Nanobody substitutions against a Flavobacteriaceae carboxypeptidase regulatory-like domain-containing protein

The surface covered by the binder was a patch of beta strands and adjoining loops, with aromatic and aliphatic side chains set among polar and charged ones. It belonged to a carboxypeptidase regulatory-like domain-containing protein from Flavobacteriaceae, and the binder was a 113-residue nanobody. All structures and effects on binding were computed, and none came from a laboratory test.

Target sequence, possibly a single domain: MRQLSFLLILAVICSCNKNNNDDGAIFCTEEFVYGLQVTVRDANTSAVLTAGEVTVTVTDGNYSETLEFFDTVFLGAGERAGNYIITISGSNYQTFNSNTVTVSRTEDDCHVITEVLAFTVQPN

Starting nanobody: QVQLQESGGGLVQAGGSLRLSCAASGNIRRFNYMGWYRQAPGKEREFVAAIYTYAPPTYADSVKGRFTISRDNAKNTVYLQMNSLKPEDTAVYYCASDALDYWGQGTQVTVSS

Structure prediction before any mutation:
């Protein structure tokens, strides 16, 4: 299954999608998946930190992105696999840098697999 | 949904060593953070050490060079090796997971002079 490419007429329309049925073709769902979900807390108080308190930036070589804060987590790397360094900074906090966080794609290459992460940061 | 069980505390003479363990169980989706905190009587809880999947471990200045945090991912267990113990290390030691969402019950460490 995967083989819309051999049916040149149909393969021109589909590159590689997953819809997982018995037709023998792979079609991707249209959901949007974030590659990074990051919770940040104050190391001393355990308080969840917001975009008003810290900035979460990720890099993958020349690629750079500031994660968006929603509710209690920072989100980003939407549908983008990569090897990310996460930097957390704020005026009241020591800057924190991660090791490489690899965001991978699903086996069918349709979406990324969300890396759900939590970090504490040290106040100044 | 997550339970943390500390063990390994006890009474030890100054200069001695103890190894604390923190076993995590329950519905842990991703096990990227574990930390140790301690609280002496009449004092505020203070940070000791943290271990991450995606960052170097961090230590409080008061324990650097004496304490080492490590983990066994197959067992969902984090260890705190405490060497060159001092009376001021006397405290209840707590582990925390998922950046402080879950806390254990604590294990007493008493360092006698």
């Amino acid at each position: 299954m995967r083989q819309l490419s051999f049916l040149l007429i149909l393969a021109v329309i589909c590159s590689c999608n997953k819809n997982n049925n018995d037709d023998g073709a792979i079609f991707c769902t249209e959901e949007f998946v974030y590659g990074l979900q990051v919770t940040v807390r104050d190391a001393n108080t355990s308080a969840v930190l917001t975009a008003g308190e810290v900035t979460v930036t990720v890099t993958d070589g020349n690629y750079s992105e500031t994660l968006e804060f929603f509710d209690t987590v920072f989100l980003g790397a939407g549908e983008r696999a990569g090897n990310y360094i996460i930097t957390i900074s704020g005026s009241n906090y020591q800057t924190f840098n991660s090791n490489t966080v690899t965001v991978s794609r699903t086996e069918d290459d349709c979406h990324v697999i969300t890396e759900v992460l939590a970090f504490t940061v040290q106040p100044n | 949904q997550v339970q943390l069980q500390e063990s390994g505390g006890g009474l030890v003479q100054a200069g001695g060593s103890l190894r604390l363990s923190c076993a995590a169980s329950g519905n842990i989706r991703r096990f990227n953070y574990m930390g140790w905190y301690r609280q002496a009587p009449g004092k505020e809880r203070e940070f000791v050490a943290a271990i991450y999947t995606y960052a170097p471990p961090t230590y409080a200045d008061s324990v650097k060079g004496r304490f080492t945090i490590s983990r066994d991912n197959a067992k969902n267990t984090v260890y705190l090796q405490m060497n060159s113990l001092k009376p001021e290390d006397t405290a209840v030691y707590y582990c925390a997971s998922d950046a402080l969402d879950y806390w254990g019950q604590g294990t007493q460490v008493t360092v006698s002079s």

Residues were numbered sequentially along each chain, without an antibody numbering scheme. Each mutant was made from the running best, initially the starting nanobody, and all substitutions lay in its binding loops, CDR1 to CDR3.

Mutant 1 changed Ala55 to Gly in CDR2 and Ala99 to Arg in CDR3. Ala55 had rested on target Phe96, while Ala99 lay against target Arg41 and Ala118, its backbone hydrogen-bonded to the arginine. In this binder, the pair reduced predicted binding. No reliable pose emerged, but a new positive charge near target Arg41 may have been unfavorable.

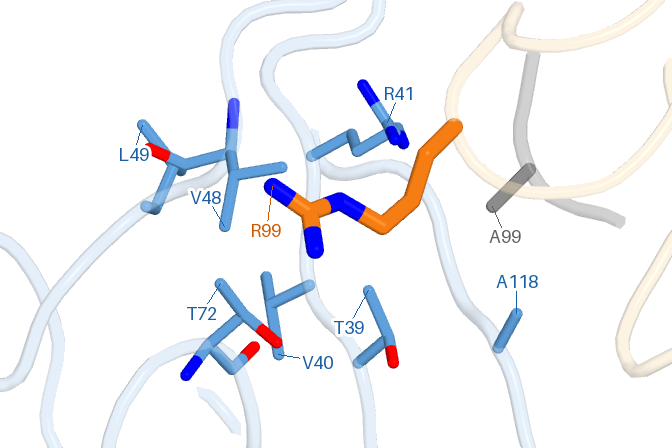
Ala99 to Arg near target Thr39, Arg41 and Ala118, with the old side chain gray, the new one orange and target residues blue. Each close-up shows one of several predicted models, with close polar atoms joined by dashes; the text goes by what most predictions agree on, which may be fewer bonds.

Mutant 2 combined Tyr52 to Lys, Leu100 to Val and Asp101 to Glu. Tyr52, in CDR2, had contacted target Phe96 and Phe119 and hydrogen-bonded to Thr120. In CDR3, Leu100 had touched target Arg41, Ser46 and Thr120, and Asp101 formed a salt bridge with that arginine. Upon these substitutions, the complex was predicted to form less readily. Its geometry was uncertain, though lost aromatic packing was one plausible cause.

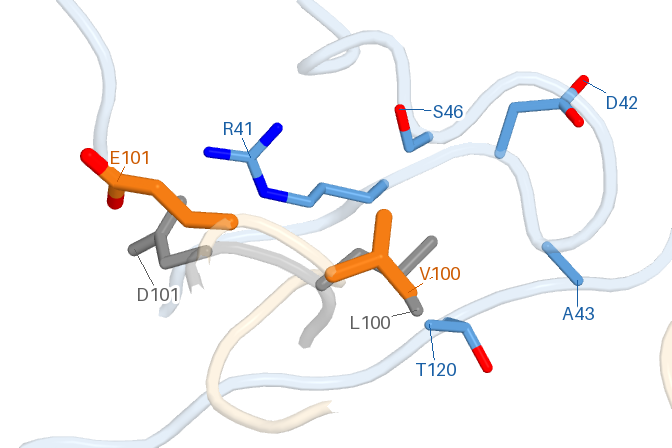
Leu100 to Val and Asp101 to Glu, with target Arg41, Ser46 and Thr120.

Mutant 3 changed Pro56 to Ser, where CDR2 grazed target Asn97 and Asn99, and Ala99 to Leu, beside target Arg41 and Ala118. The pair was judged about neutral for predicted binding and was not kept. Ser56 brushed target Asn99, and Leu99 only brushed target Val116. Binder Asp98 gained contact with target Ala118 while packing against target Ala43 and Ser46 was lost, so gains and losses may have cancelled.

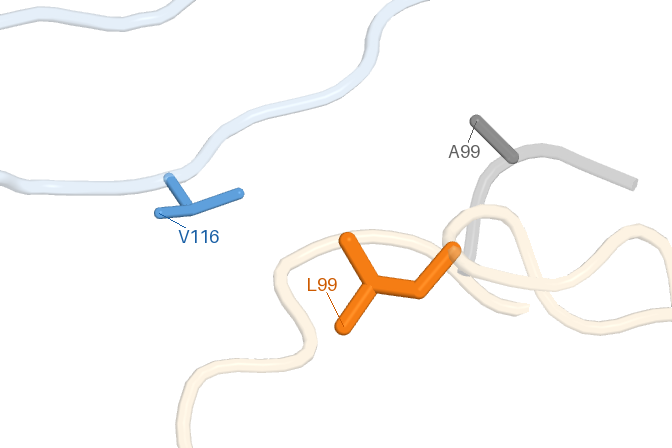
Ala99 to Leu, with target Val116.

Mutant 4 combined Asn32 to Pro, Tyr54 to Phe and Asp101 to Asn. Asn32, in CDR1, had touched target Leu117, and Asp101 paired with target Arg41. Tyr54, in CDR2, had covered target Val101 and Leu117 and hydrogen-bonded to Glu115 and, backbone to backbone, Asn99. For this mutant, predicted binding was lower. No new contacts could be assigned, but a backbone NH, a hydroxyl and a charge had been removed, any of which could have mattered.

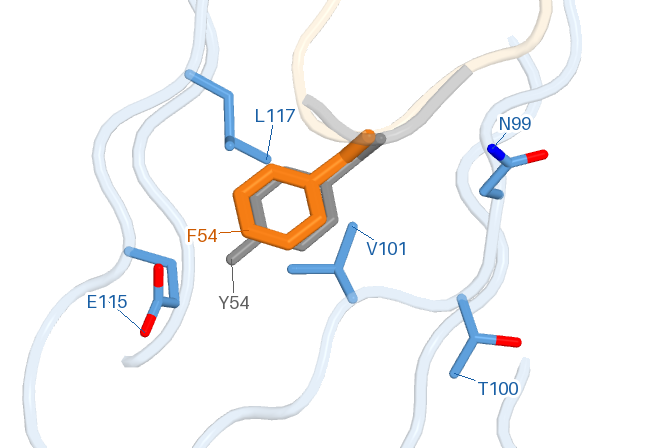
Tyr54 to Phe, with target Asn99, Val101, Glu115 and Leu117.

Mutant 5 changed Tyr33 to Asn, where CDR1 met target Thr120, and Asp101 to Asn, opposite target Arg41. With both made, predicted binding went down. The pose was unresolved, and neutralizing the salt bridge was a possible cause shared with mutant 4.

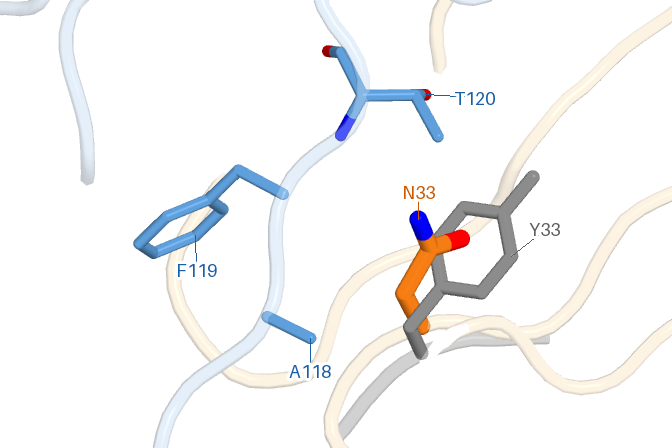
Tyr33 to Asn, with target Ala118, Phe119 and Thr120.

Mutant 6 combined Tyr33 to Pro, Tyr52 to Phe and Ala55 to Val, at residues that together had covered target Phe96, Phe119 and Thr120. If tested, it would be expected to come out behind the running best. It could not be placed with confidence; proline may have distorted CDR1, and Phe52 lacked a hydroxyl to offer target Thr120.

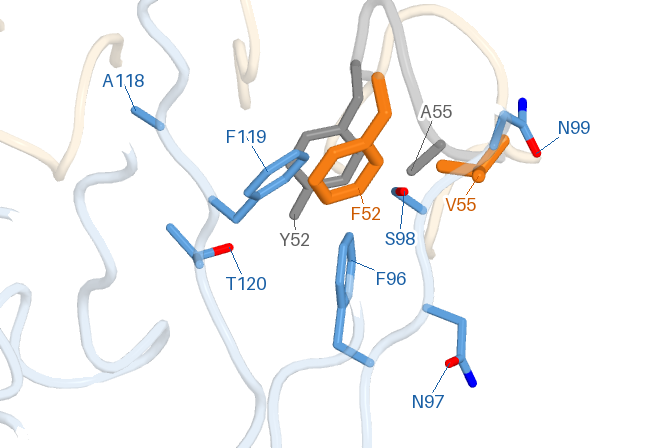
Tyr52 to Phe and Ala55 to Val, with target Phe96, Phe119 and Thr120.

Mutant 7 combined Tyr33 to Glu, Asp98 to Gly and Ala99 to Leu. Tyr33 had rested on target Thr120, Asp98 grazed target Ala118, and Ala99 contacted target Arg41 and Ala118. In this binder, the three boosted predicted binding and were carried forward. The pose shifted, and Glu33 lay against target Ala118, hydrogen-bonding to both the backbone and side chain of Thr120. Gly98 and Leu99 made only light contacts. In the framework, Tyr37 released target Ala43 and Phe47 moved from target Gln122 to Thr120, while the backbone of CDR2 Tyr59 bonded to that glutamine. The new hydrogen bonds may have helped, but no substitution was isolated.

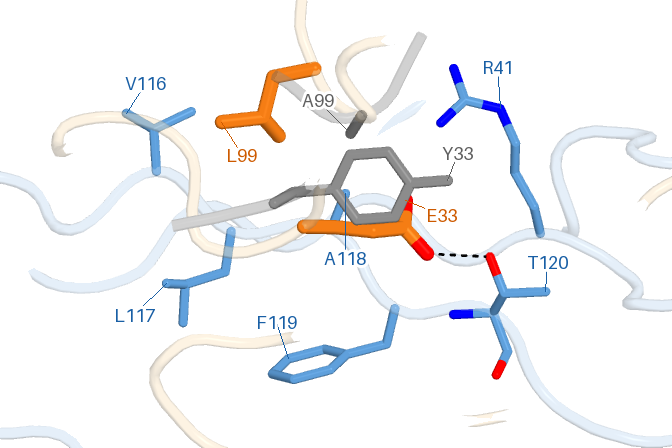
Ala99 to Leu and Tyr33 to Glu, with target Arg41 and Val116 through Thr120.

Mutant 8 changed Asn32 to Ser and Tyr52 to Leu. These residues had touched target Leu117 and Phe119 and bonded to the target backbone at Ala118 and Thr120, respectively. Upon substitution, the modelled complex formed far less readily. No dependable pose remained, perhaps because neither replacement could maintain those bonds to the strand.

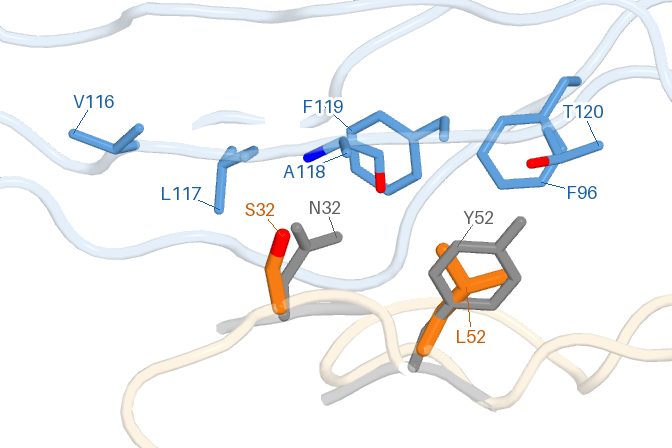
Asn32 to Ser and Tyr52 to Leu, with target Phe96 and Val116 through Thr120.

Mutant 9 changed Tyr52 to Thr and Tyr54 to Lys, where the rings had covered target Phe119, Val101 and Leu117. The pair counted as a large loss for predicted binding. The binder's position was uncertain, and a small polar residue and a charged one probably suited this hydrophobic patch poorly.

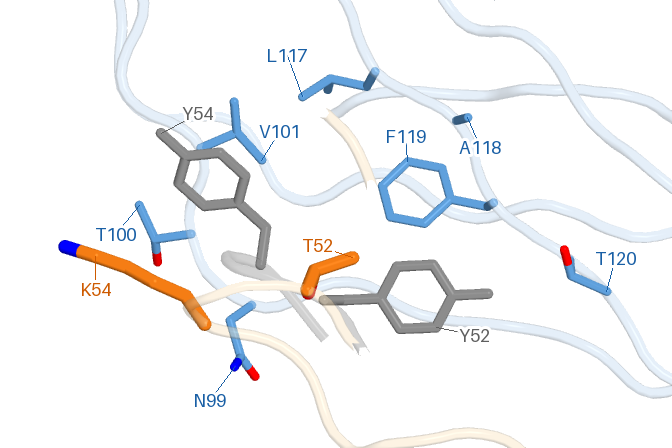
Tyr54 to Lys and Tyr52 to Thr, with target Val101, Leu117 and Phe119.

Mutant 10 changed Tyr52 to Ile, at target Phe119 and Thr120, and Gly98 to Asp, where the glycine had skimmed target Arg41 and Ala118. For this pair, computed binding was much lower. New contacts were unresolved. Isoleucine lacked the ring and hydroxyl, and the original aspartate may not have fitted the shifted pose.

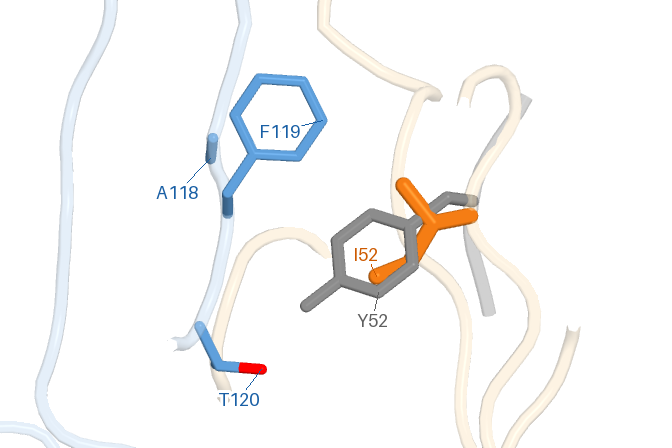
Tyr52 to Ile, with target Ala118, Phe119 and Thr120.

Mutant 11 changed Pro57 to Thr in CDR2 and Leu100 to Met in CDR3, neither of which had a consistent target contact in the running best. With both made, predicted binding went up, and this became the running best. Met100 just reached target Arg41 and Thr57 made no lasting contact, so the contacts did not explain the gain.

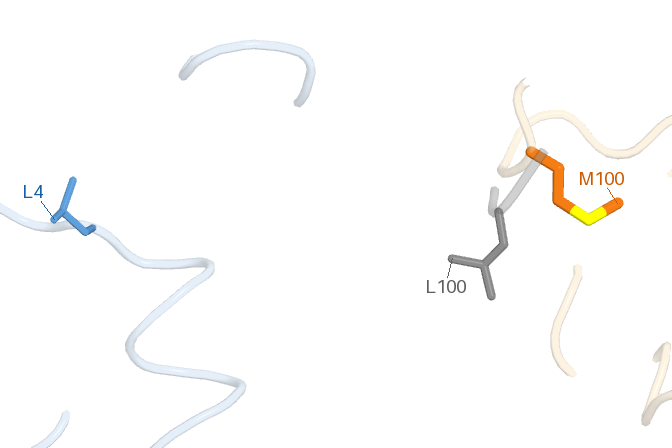
Leu100 to Met, with target Leu4.

Mutant 12 changed Pro56 to Ser and Tyr59 to Thr. The proline had lightly touched target Asn97 and Asn99, and the tyrosine target Gln122. In a test, it would be expected to trail the running best. The Thr59 backbone bonded to target Gln122, binder Thr58 settled against the same residue, and Met100 met target Ser46. These added contacts left the decline unexplained.

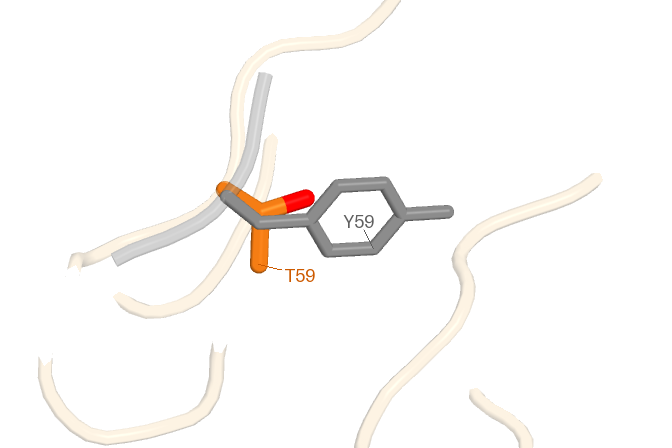
Tyr59 to Thr, with no target residue near enough to be drawn.

Mutant 13 changed Tyr59 to Ile, beside target Gln122, and Gly98 to Asp, where the glycine backbone now bonded to target Arg41. In this binder, the pair sharply reduced predicted binding. As in mutant 10, no trustworthy pose was found, hinting that this arrangement relied on the small size or flexibility of glycine.

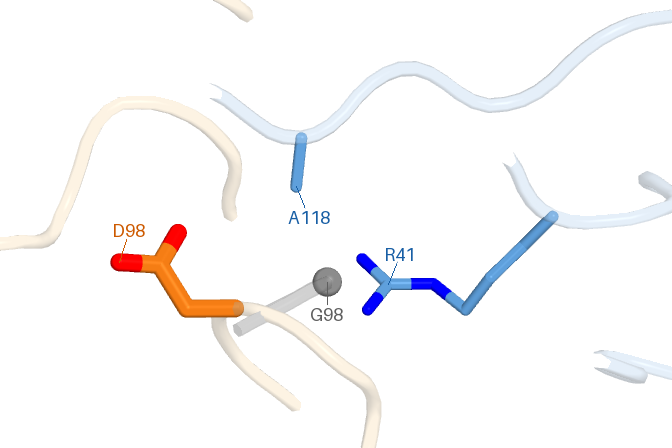
Gly98 to Asp, with target Arg41 and Ala118.

Mutant 14 changed Asn32 to Gln and Tyr52 to Trp. Between them, the old residues had contacted target Phe96, Leu117 and Phe119 and bonded to the backbone of Ala118 and Thr120. Upon these substitutions, the complex was predicted to form much less readily. Its structure was unsettled, and the larger side chains may have misplaced their hydrogen-bonding groups.

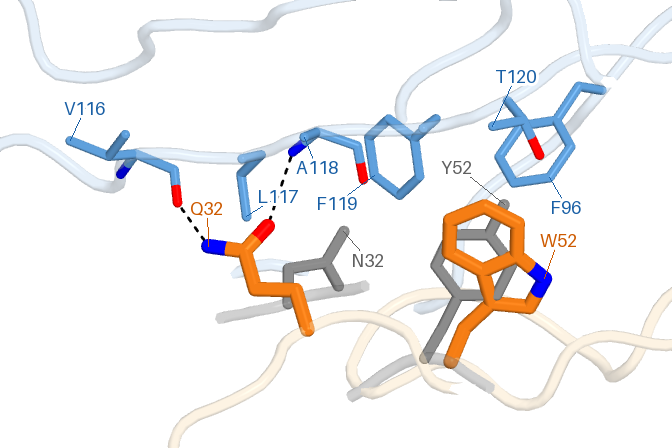
Asn32 to Gln and Tyr52 to Trp, with target Phe96 and Val116 through Thr120.

Mutant 15 changed Tyr52 to Phe, at target Phe96, Phe119 and Thr120, and Tyr54 to Thr, at target Asn99, Val101 and Leu117. The pair was judged a major setback for predicted binding. With no firm pose, the missing hydroxyl at 52 and the missing ring at 54 were both possible causes.

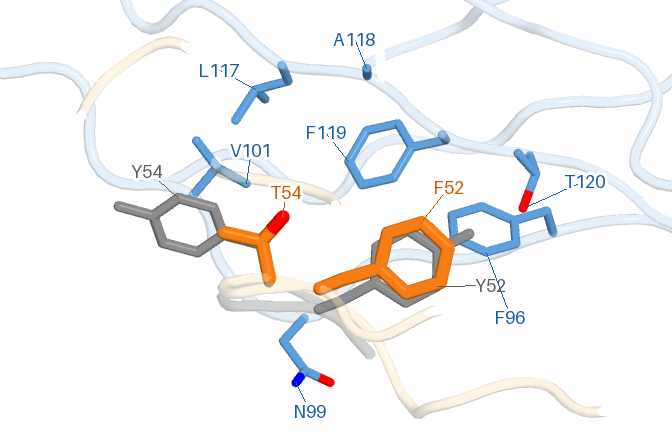
Tyr54 to Thr and Tyr52 to Phe, with target Phe96, Val101, Leu117 and Phe119.

Mutant 16 changed Ala55 to Pro, against target Phe96, and Leu99 to Arg, where the leucine had grazed target Thr39, Val116 and Ala118. For this pair, modelled binding was far lower. The binder could not be reliably positioned. Proline may have strained CDR2, or the arginine may have been repelled by target Arg41, as suspected in mutant 1.

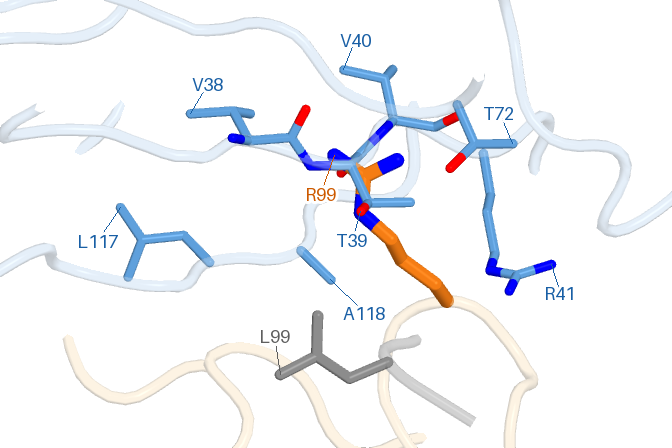
Leu99 to Arg, with target Thr39, Arg41 and Ala118.

Mutant 17 changed Arg30 to Ala in CDR1 and Met100 to Leu. Arg30, originally salt-bridged to target Glu115, by now only brushed target Val116, and Met100 skimmed target Arg41. With both made, predicted binding went up, and both were kept. Ala30 had no stable contact, Leu100 still skimmed target Arg41, and binder Asn32 lost its packing against target Phe119. The contacts offered no clear reason for the gain.

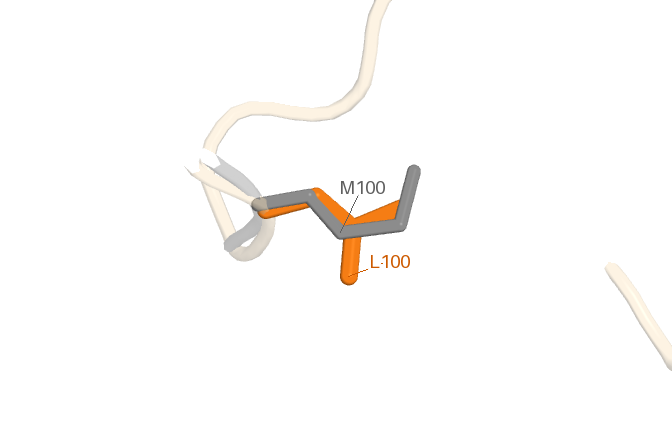
Met100 to Leu, with no target residue near enough to be drawn.

Mutant 18 changed Tyr52 to Leu, at target Phe96, Phe119 and Thr120, and Pro56 to Tyr, near target Asn97 and Asn99. If tested, it would be expected to fall far behind the running best. No credible pose resulted, consistent with a need for Tyr52, although bulk at 56 could also have interfered.

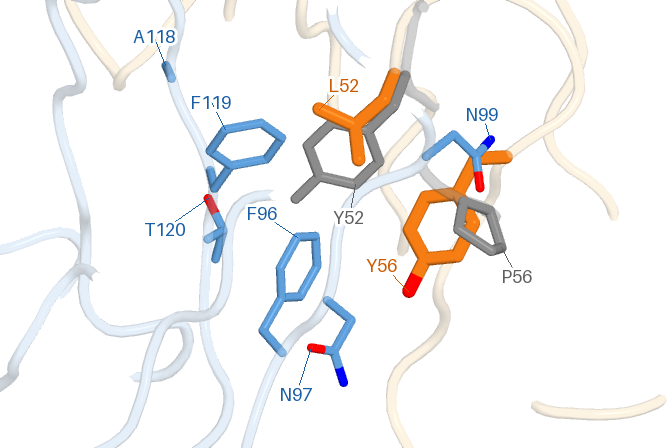
Tyr52 to Leu and Pro56 to Tyr, with target Phe96, Asn97, Asn99 and Phe119.

Mutant 19 changed Tyr52 to Phe and Leu99 to Phe. Tyr52 had held the same contacts, and Leu99 now nestled against target Val116, Leu117 and Ala118. In this binder, the pair greatly reduced predicted binding. The pose was again uncertain, possibly because the bond to target Thr120 was lost or the ring at 99 crowded the strand.

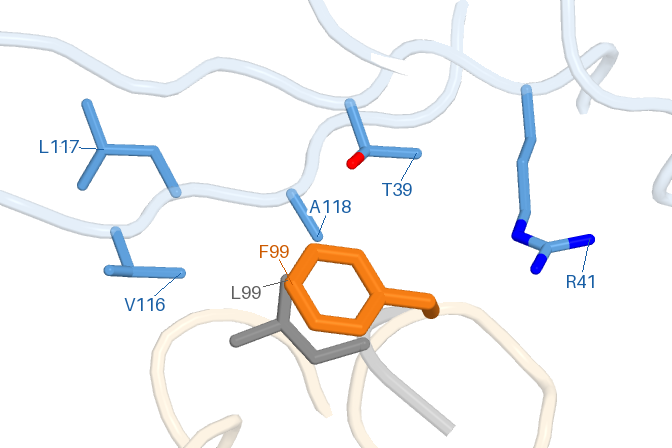
Leu99 to Phe, with target Arg41, Val116, Leu117 and Ala118.

Mutant 17 was the best design overall and was predicted to bind far better than the start, with a moderately confident interface. It carried Arg30 to Ala, Tyr33 to Glu, Pro57 to Thr, Asp98 to Gly and Ala99 to Leu, position 100 having returned to leucine.

Final nanobody: QVQLQESGGGLVQAGGSLRLSCAASGNIRAFNEMGWYRQAPGKEREFVAAIYTYAPTTYADSVKGRFTISRDNAKNTVYLQMNSLKPEDTAVYYCASGLLDYWGQGTQVTVSS

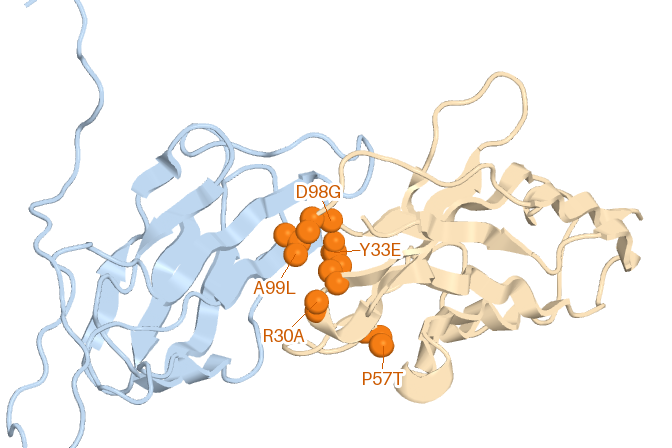
The final complex, with the target pale blue, the binder pale orange and side chains that differ from the start as orange spheres.

The predictions favored a binder that followed the target strand from Val116 to Thr120, bonding to its backbone and covering its hydrophobic side chains. The binder's Asn32 amide, Glu33 carboxylate and Tyr52 hydroxyl suited the backbone at target Ala118 and Thr120. The rings of Tyr52 and Tyr54, with a small Ala55, covered target Phe96, Val101, Leu117 and Phe119, and aliphatic Leu99 lay along target Val116 to Ala118. The Gly98 backbone and acidic Asp101 held target Arg41, while framework Phe47 and Trp103 added packing against the target's Ala43 and Ser46, respectively.

The predictions disfavored every mutant that replaced binder Asn32, Tyr52, Tyr54, Ala55 or Asp101, even conservatively, and those that put Arg or Phe at 99 or restored Asp at 98. Because substitutions always came in combination, these preferences remained inferences. The most often repeated was to keep tyrosine at 52, with both its ring and its hydroxyl.